# Substitutions in a nanobody against an actinomycete CGNR zinc finger protein

Target, a zinc finger CGNR domain-containing protein from Actinomycetes: MLDACYTESGVQVAVDLANTLKPVKGEDSLETVEQLRDFLDDHPPAWPARPAPRLTRTDLAEVRALRAAVRAVLERASTDAAGTAALINDGLRRARATPALRHDRERWWTEVTADTDRCAAHLAVTTLSALASVIATLGPARLGVCAGQNCRGTFVDLSRNGSKQFCTRACAHRASVAAYRSRRSPR

Starting nanobody: QVQLVESGGGLVQPGGSLRLSCAASNFPFFYFAMNWVRQPPGKGLEWVSAILVSGRKTYYADSVEGRFTIIRDNDKKMVYLQMTSLKTEDTAVYYCARVPGGVDMKEVGEIPPEGQGTQVTVSS

Structure prediction before any mutation:
């Protein structure tokens, strides 16, 4: 059984990755190797901990392809069970997903790692294993895309009630990535 | 069970300084962006500051920008809030918070805090 905190972290990576496409202004924030590096810096390093790898245009292309698969899972989980399972299982197989045991001074836990050094493979196991865990434990209805006219932001609802709707103000989801940039308006 | 223990609050005069600390345990701390939120007397929670996983990207509410500095130490699993030029309106209980998966950072002020908080009182 995967660790709950690892799953939560992987969900955040998956949603943030999917939402790099079609921000509020119709932008793609994953067009360059530098943007990929910024994305990786904002999220946990892969296990085992290693110095940041040299990133290439091939890495960028592979991560962009993964983004499309992750977005498809978020869009289709509640309406296409077989297709969703195939996307996840194929992605994990290509990444050579491997169970991993990790520890720090306080605890041991299990997660999934990739049996390769490709950046996209590590992102694939992190995102897809987390989405699989959510679907299996909480159900596919927890995954969604905002239906708003100008918002196609993705979400995963991990709340106890599961009643959270990606908002009628669908820009809020894509604004979440931008909110880390200190453009907050206090009430 | 996630544990966040805030400390370092106290009574201080306007213009003074305090440093708040948050000790994190029982979760893989380096997987999460961390935040400070506060609850002024008789009011709801409000977001104060955030720091991303690497510690290099930080964000502040307009009301505290330039006066507060958020820092994290991933090796020690600590988050700090260095507060300077304190004002009476900074009086609040301060909480350290992680963003649960699937939650917008903007919505952190709507989530019940996981720690007990530390009281900051700015009064002459």
């Amino acid at each position: 059984m995967l660790d709950a905190c690892y799953t939560e972290s992987g969900v955040q990576v998956a949603v943030d990755l999917a939402n790099t496409l079609k921000p509020v202004k119709g932008e793609d924030s994953l067009e360059t190797v530098e943007q990929l590096r910024d994305f990786l810096d904002d999220h946990p390093p892969a296990w085992p901990a290693r110095p940041a790898p040299r990133l290439t245009r091939t890495d960028l292309a592979e991560v962009r392809a993964l983004r499309a698969a992750v977005r498809a899972v978020l869009e289709r989980a509640s309406t296409d069970a077989a297709g969703t399972a195939a996307l996840i299982n194929d992605g994990l197989r290509r990444a050579r997903a491997t169970p991993a045991l990790r520890h720090d001074r306080e605890r041991w836990w299990t997660e999934v790692t990739a049996d390769t050094d490709r950046c996209a493979a590590h992102l694939a196991v992190t995102t897809l294993s987390a989405l699989a865990s959510v679907i299996a434990t909480l159900g596919p209805a927890r995954l969604g895309v905002c239906a708003g006219q100008n918002c196609r932001g993705t979400f995963v609802d991990l709340s106890r009630n599961g009643s959270k709707q990606f908002c009628t103000r669908a820009c809020a989801h894509r604004a979440s990535v931008a909110a880390y940039r200190s453009r907050r308006s206090p009430r | 069970q996630v544990q966040l223990v805030e400390s370092g609050g106290g009574l201080v005069q306007p213009g003074g300084s305090l440093r708040l600390s948050c000790a994190a345990s029982n979760f893989p701390f380096f997987y999460f962006a961390m935040n400070w939120v506060r609850q002024p007397p008789g009011k709801g929670l409000e977001w104060v500051s955030a720091i991303l996983v690497s510690g290099r990207k930080t964000y502040y509410a307009d009301s505290v920008e330039g006066r507060f500095t958020i820092i994290r130490d991933n090796d020690k699993k600590m988050v700090y809030l260095q507060m300077t030029s304190l004002k009476t309106e900074d009086t609040a209980v301060y909480y350290c918070a992680r963003v649960p998966g699937g939650v917008d950072m903007k919505e952190v002020g709507e989530i019940p805090p996981e720690g007990q908080g530390t009281q900051v009182t700015v009064s002459s």

The site was largely acidic. Binder Tyr31 and Phe32 lay against the target's N-terminal helix, while binder Arg56, Lys57 and Arg98 formed salt bridges with target Asp41, Asp42 and Glu8, respectively. Binder Lys77 paired with target Asp104 and Glu106.

All structures and outcomes here were computed, and none was measured experimentally. Numbering is sequential along each chain, without an antibody scheme, and residues belong to the binder unless assigned to the target. Each design was compared with its parent, the best sequence up to that point.

## Pro100 to Ile

Pro100 only grazed target Glu8 and Gln12. Isoleucine was predicted to improve binding greatly, and this design became the parent. Ile100 packed against target Glu8, and the backbones of Tyr31 and Val108 gained hydrogen bonds to target Ser9 and Arg169, respectively, although Gly101 lost its bond to target Glu8. Removing proline's constraint may have let the loop settle more closely.

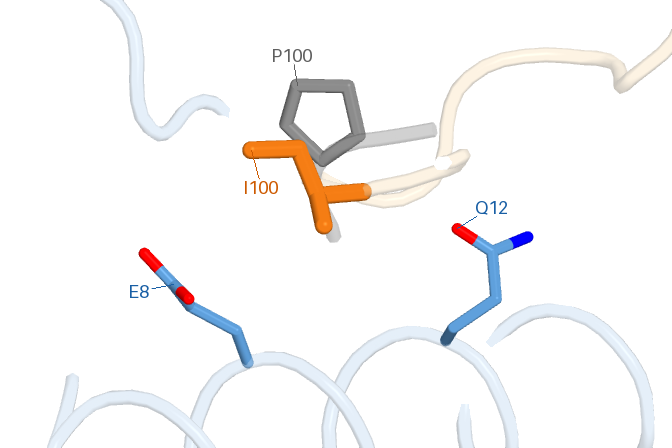
Pro100 to Ile near target Glu8 and Gln12, with the old side chain gray, the new one orange and target residues blue. Each close-up shows one of several predicted models, with close polar atoms joined by dashes; some don't hold up in repeat predictions, and the text doesn't count them.

## Tyr31 to Arg

Tyr31 rested against target Tyr6, Ser9 and Pro44 and hydrogen-bonded to target Ser9 and Glu111. The substitution was predicted to impair binding. Arginine formed a salt bridge with target Glu111 but packed only against target Tyr6, suggesting that charge pairing could not replace the ring's broad contact.

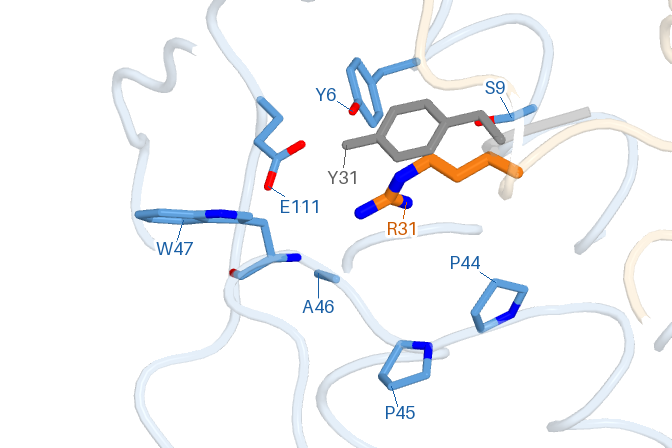
Tyr31 to Arg, with target Tyr6, Ser9, Pro44 and Glu111.

## Phe27 to Asn

Phe27 made marginal contact with target Cys5, Glu106 and Arg107. Asparagine brought a large predicted loss. The variant could not be placed reliably on the target. The slight original contacts do not explain this, though the ring may have supported the shape of its own loop.

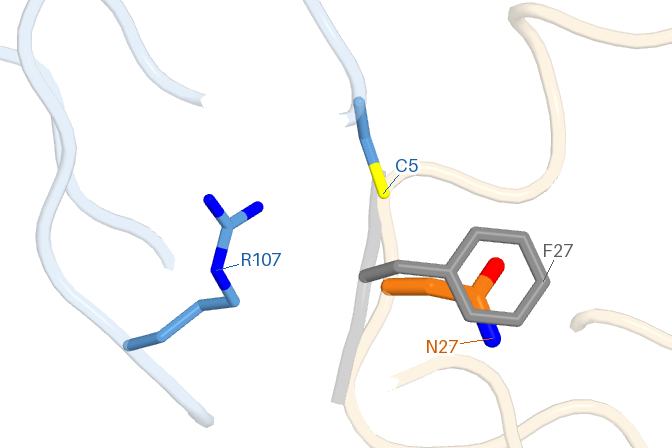
Phe27 to Asn, with target Cys5 and Arg107.

## Gly101 to Lys

Gly101 lay just within reach of target Val11, Gln12, Val156 and Leu158. Lysine was predicted to destabilize the complex severely. It contacted target Gln12 and Val15, but the backbone hydrogen bonds of Tyr31 and Val108 disappeared. A long, charged side chain probably fitted poorly against this largely nonpolar patch.

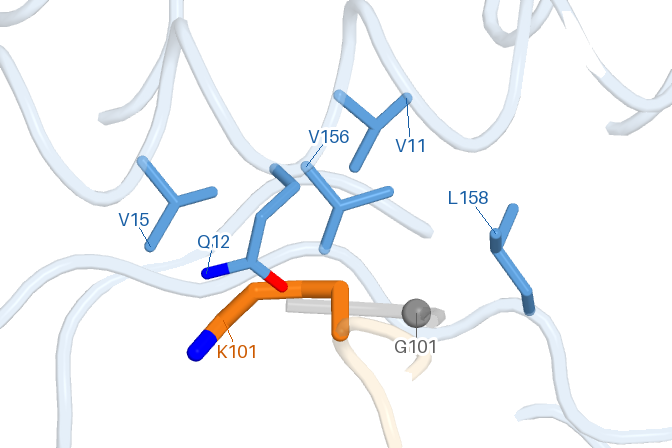
Gly101 to Lys, with target Val11, Gln12, Val15, Val156 and Leu158.

## Val53 to Ala and Glu107 to Asp

Val53 touched target His43 and Pro44, while Glu107 lay along target Thr168 and Arg169, bonding to the latter's backbone. Shortening both was expected to hurt binding. Asp107 kept those contacts, whereas Ala53 lost target His43 and Arg56 changed salt-bridge partners. Reduced packing is a plausible cause, but neither substitution was tested alone.

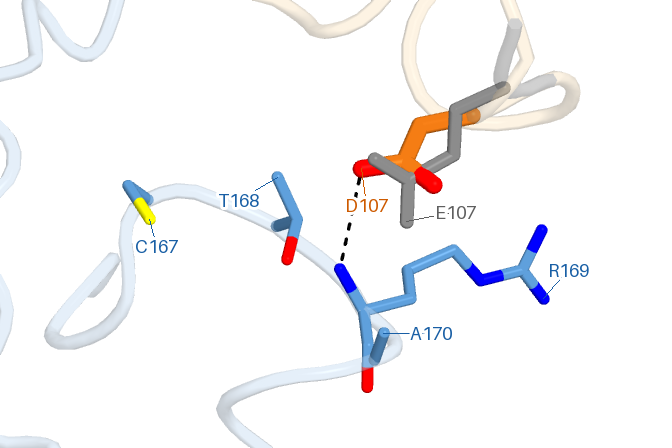
Glu107 to Asp, with target Cys167 through Ala170.

## Gly109 to Trp

Gly109 brushed target Arg169. Tryptophan was predicted to diminish binding sharply, and no dependable bound arrangement emerged. The loop may need glycine's small size or backbone freedom here.

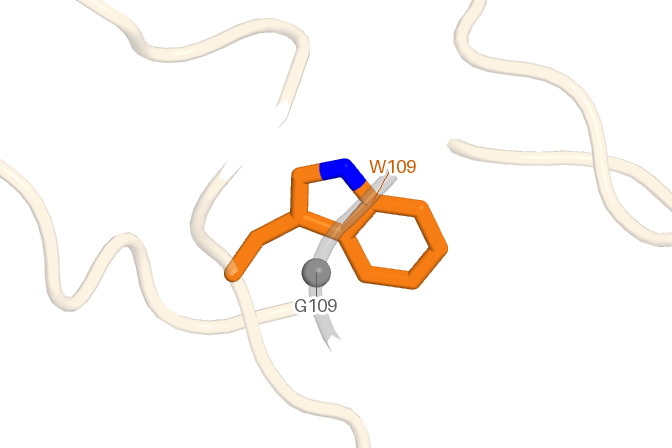
Gly109 to Trp, with the variant superimposed on the parent's pose.

## Asp104 to Ser

Asp104 packed against target Thr168. The change to serine gave a large predicted loss. Ser104 scarcely reached that threonine, a difference too modest to explain the result by itself.

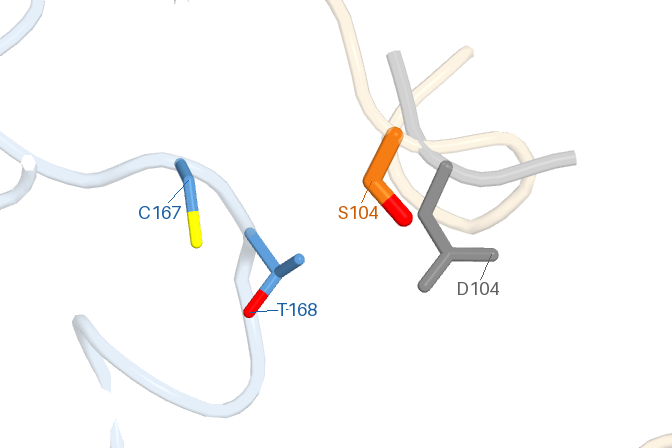
Asp104 to Ser, with target Cys167 and Thr168.

## Tyr31 to Phe

The Tyr31 hydroxyl bonded to target Glu111, and its ring met target Tyr6, Ser9 and Pro44. Removing the hydroxyl was predicted to impair binding. Phe31 retained only the packing against target Tyr6 and Ser9. Together with the arginine variant, this suggested that both ring and hydroxyl contributed.

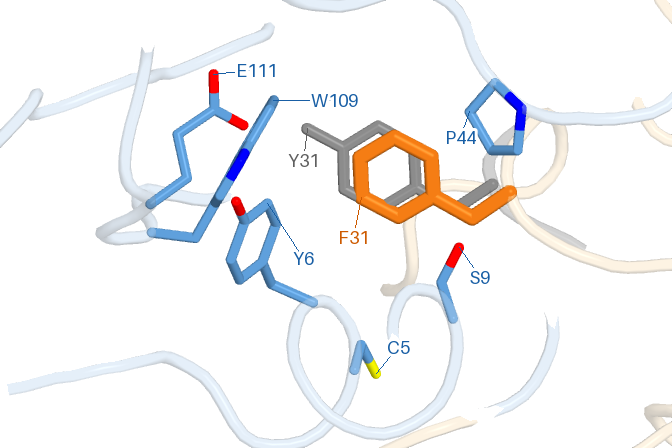
Tyr31 to Phe, with target Tyr6, Ser9, Pro44 and Glu111.

## Phe32 to Tyr and Val108 to Gln

Phe32 covered target Cys5, Glu8 and Ser9, and the Val108 backbone bonded to target Arg169. The pair was predicted to destabilize the complex. The nanobody shifted, leaving Tyr32 in faint contact with target Cys5 and Gln108 without a consistent partner. Arg98 also lost its salt bridge to target Glu8. Either substitution could have caused the movement.

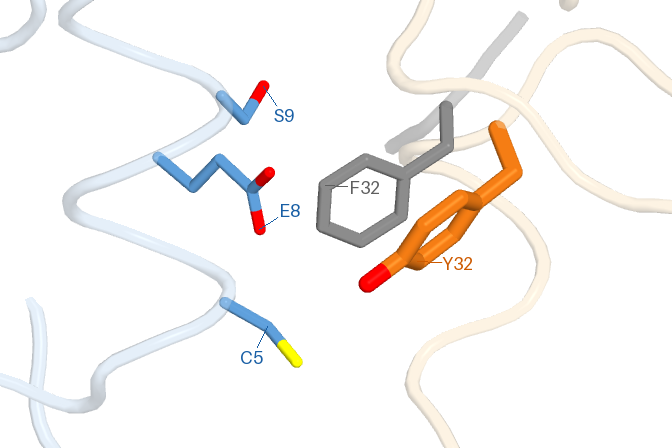
Phe32 to Tyr, with target Cys5, Glu8 and Ser9.

## Val103 to Asn

Val103 sat loosely beside target Gln12 and Lys164. Asparagine was predicted to boost binding and was carried forward. It hydrogen-bonded to target Lys164, while Val53 and Ser54 gained bonds to target Asp42. An amide probably suited these surroundings because, unlike valine's side chain, it can donate and accept hydrogen bonds.

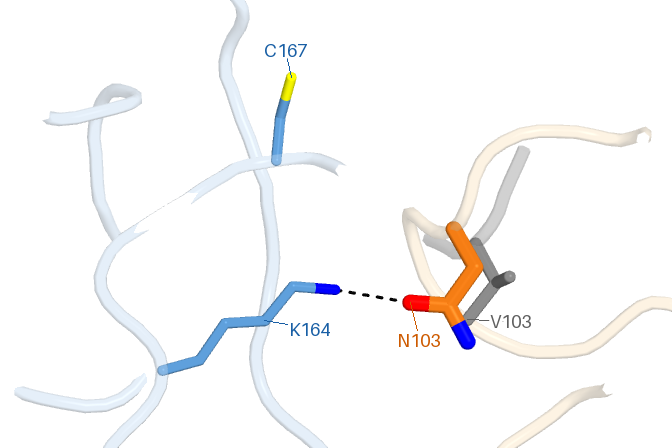
Val103 to Asn, with target Lys164 and Cys167.

## Phe32 to Ser and Gly102 to Met

Phe32 lay across target Cys5, Glu8 and Ser9, and Gly102 skimmed target Gln12, Val15 and Val156. Together the substitutions were expected to hurt binding greatly. Ser32 made no lasting contact, and although the Met102 backbone bonded to target Gln12, Val53 and Ser54 lost their backbone bonds to target Asp42. Lost aromatic packing, added loop bulk or both may have been responsible.

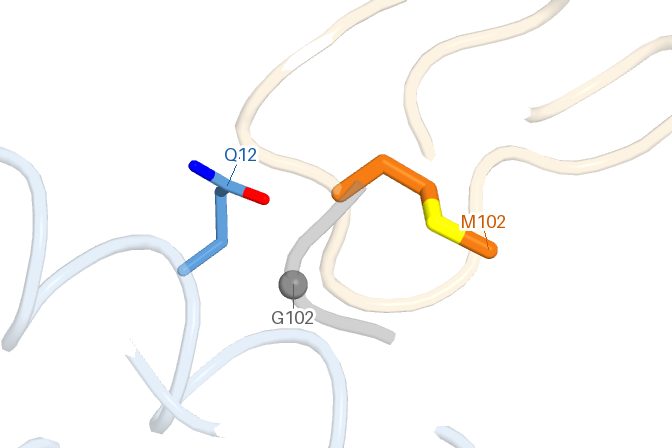
Gly102 to Met near target Gln12, with the parent superimposed on the new pose.

## Lys57 to Ser

In this parent, Lys57 only lightly touched target Asp42. Serine was predicted to diminish binding. Ser57 hydrogen-bonded to that aspartate, but Val53 and Ser54 no longer did. This exchange, with the removal of a positive charge beside an acidic patch, probably outweighed the new bond.

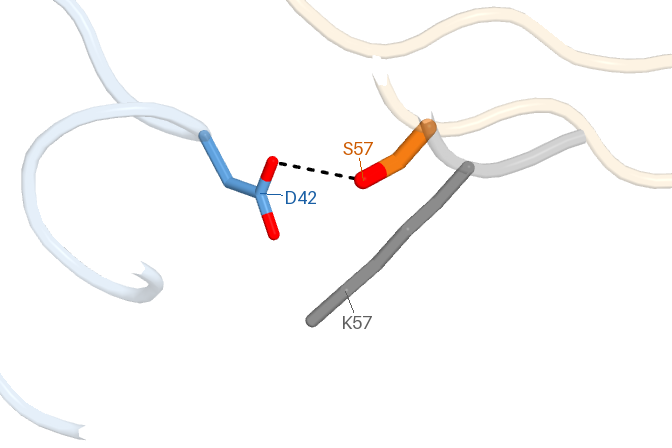
Lys57 to Ser, with target Asp42.

## Phe32 to Tyr

Phe32, seated against target Cys5, Glu8 and Ser9, was now changed alone. The result was a predicted loss. Tyr32 hydrogen-bonded to target Glu8 but packed only against target Cys5. The hydroxyl apparently cost more in fit against the helix than its bond returned.

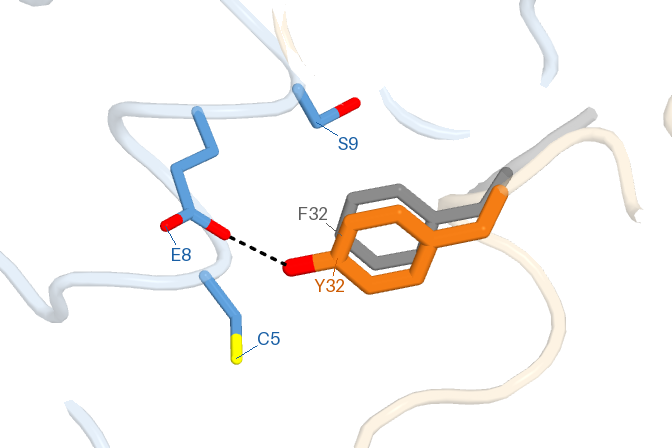
Phe32 to Tyr, beside target Cys5, Glu8 and Ser9.

## Phe30 to Asn and Leu52 to Ser

Phe30 grazed target Pro44, and Leu52 rested against target Asp42. The combination was predicted to stabilize the complex, and both substitutions entered the parent. Asn30 remained peripheral, whereas Ser52 hydrogen-bonded to target Asp42. Elsewhere, Asn103 lost its bond to target Lys164 and Asp104 its packing against target Thr168. A hydroxyl plausibly suited the carboxylate better than leucine did, but the effects of the two substitutions were not separated.

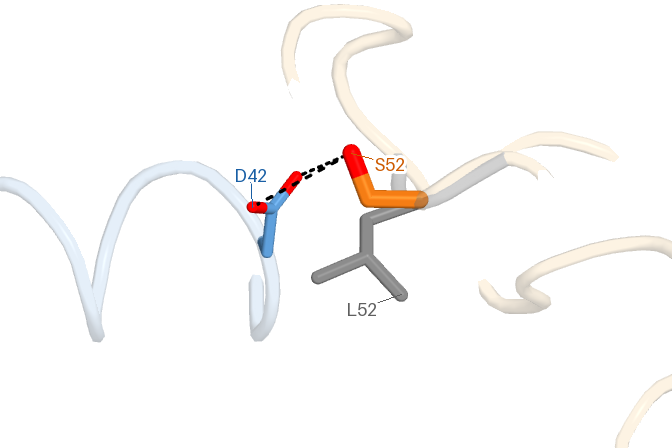
Leu52 to Ser, with target Asp42.

## Val99 to Ser and Ile111 to Glu

Val99 had slight contact with target Gln12, as did Ile111 with target Leu158 and Ser159. This design was predicted to impair binding severely. Neither new residue engaged the target consistently, and Glu107 and Val108 lost hydrogen bonds to target Ala170 and Arg169, respectively. One or both hydrophobic residues may have braced the long binding loop.

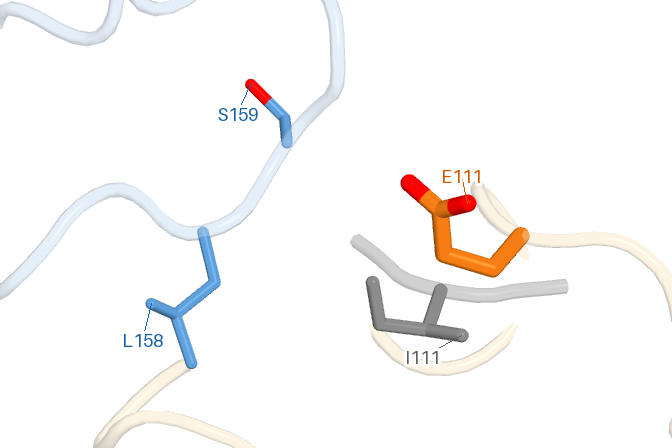
Ile111 to Glu, with target Leu158 and Ser159.

## Asn103 to Met

Asn103 now hydrogen-bonded to target Asn19 and the backbone of target Thr154, and packed against target Cys167. Methionine produced a large predicted loss. It merely brushed target Gln12, while Gly109 lost its bond to target Arg169 and Glu110 its salt bridge to target Lys164. Like valine, methionine lacks the amide that seemed to anchor this position.

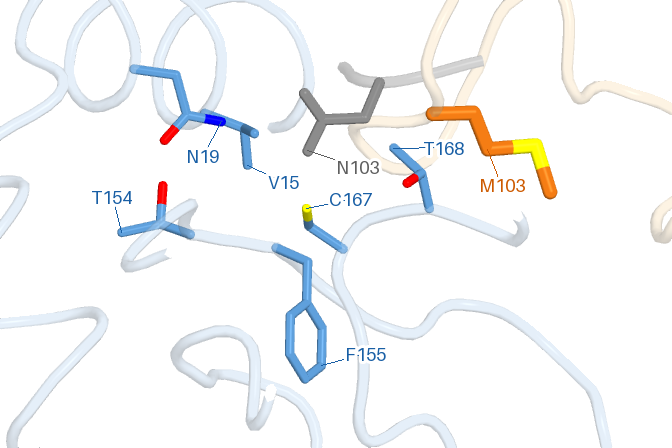
Asn103 to Met, with target Asn19, Thr154 and Cys167.

## The final design and the target's preferences

The best design combined Pro100 to Ile, Val103 to Asn, Phe30 to Asn and Leu52 to Ser, giving a large predicted gain over the start and a confidently modelled interface.

Final nanobody: QVQLVESGGGLVQPGGSLRLSCAASNFPFNYFAMNWVRQPPGKGLEWVSAISVSGRKTYYADSVEGRFTIIRDNDKKMVYLQMTSLKTEDTAVYYCARVIGGNDMKEVGEIPPEGQGTQVTVSS

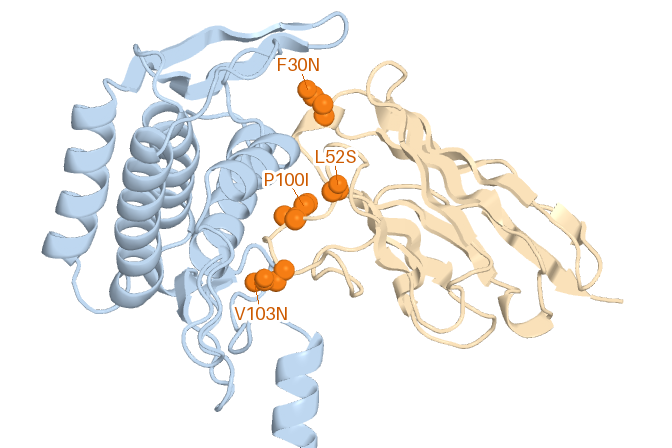
The final complex, with the target pale blue, the binder pale orange and side chains that differ from the start as orange spheres.

Against the target's N-terminal helix, the predictions favored close packing by tyrosine at binder position 31, phenylalanine at 32 and isoleucine at 100. Around target Asp38, Asp41 and Asp42, they favored a combination of small hydrogen-bond donors (Ser52 and Ser54) and positive charges (Arg56 and Lys57), with Lys77 and Arg98 pairing with acidic residues elsewhere. In the long loop, they preferred an amide at 103, in a design where residues 107 to 109 hydrogen-bonded to target Arg169.

The predictions disfavored trading aromatic packing for a new polar bond and placing bulky side chains at Gly101 or Gly109. They also favored keeping Phe27, Asp104 and the pair Val99 and Ile111, so limited contact with the target did not make a residue safe to replace.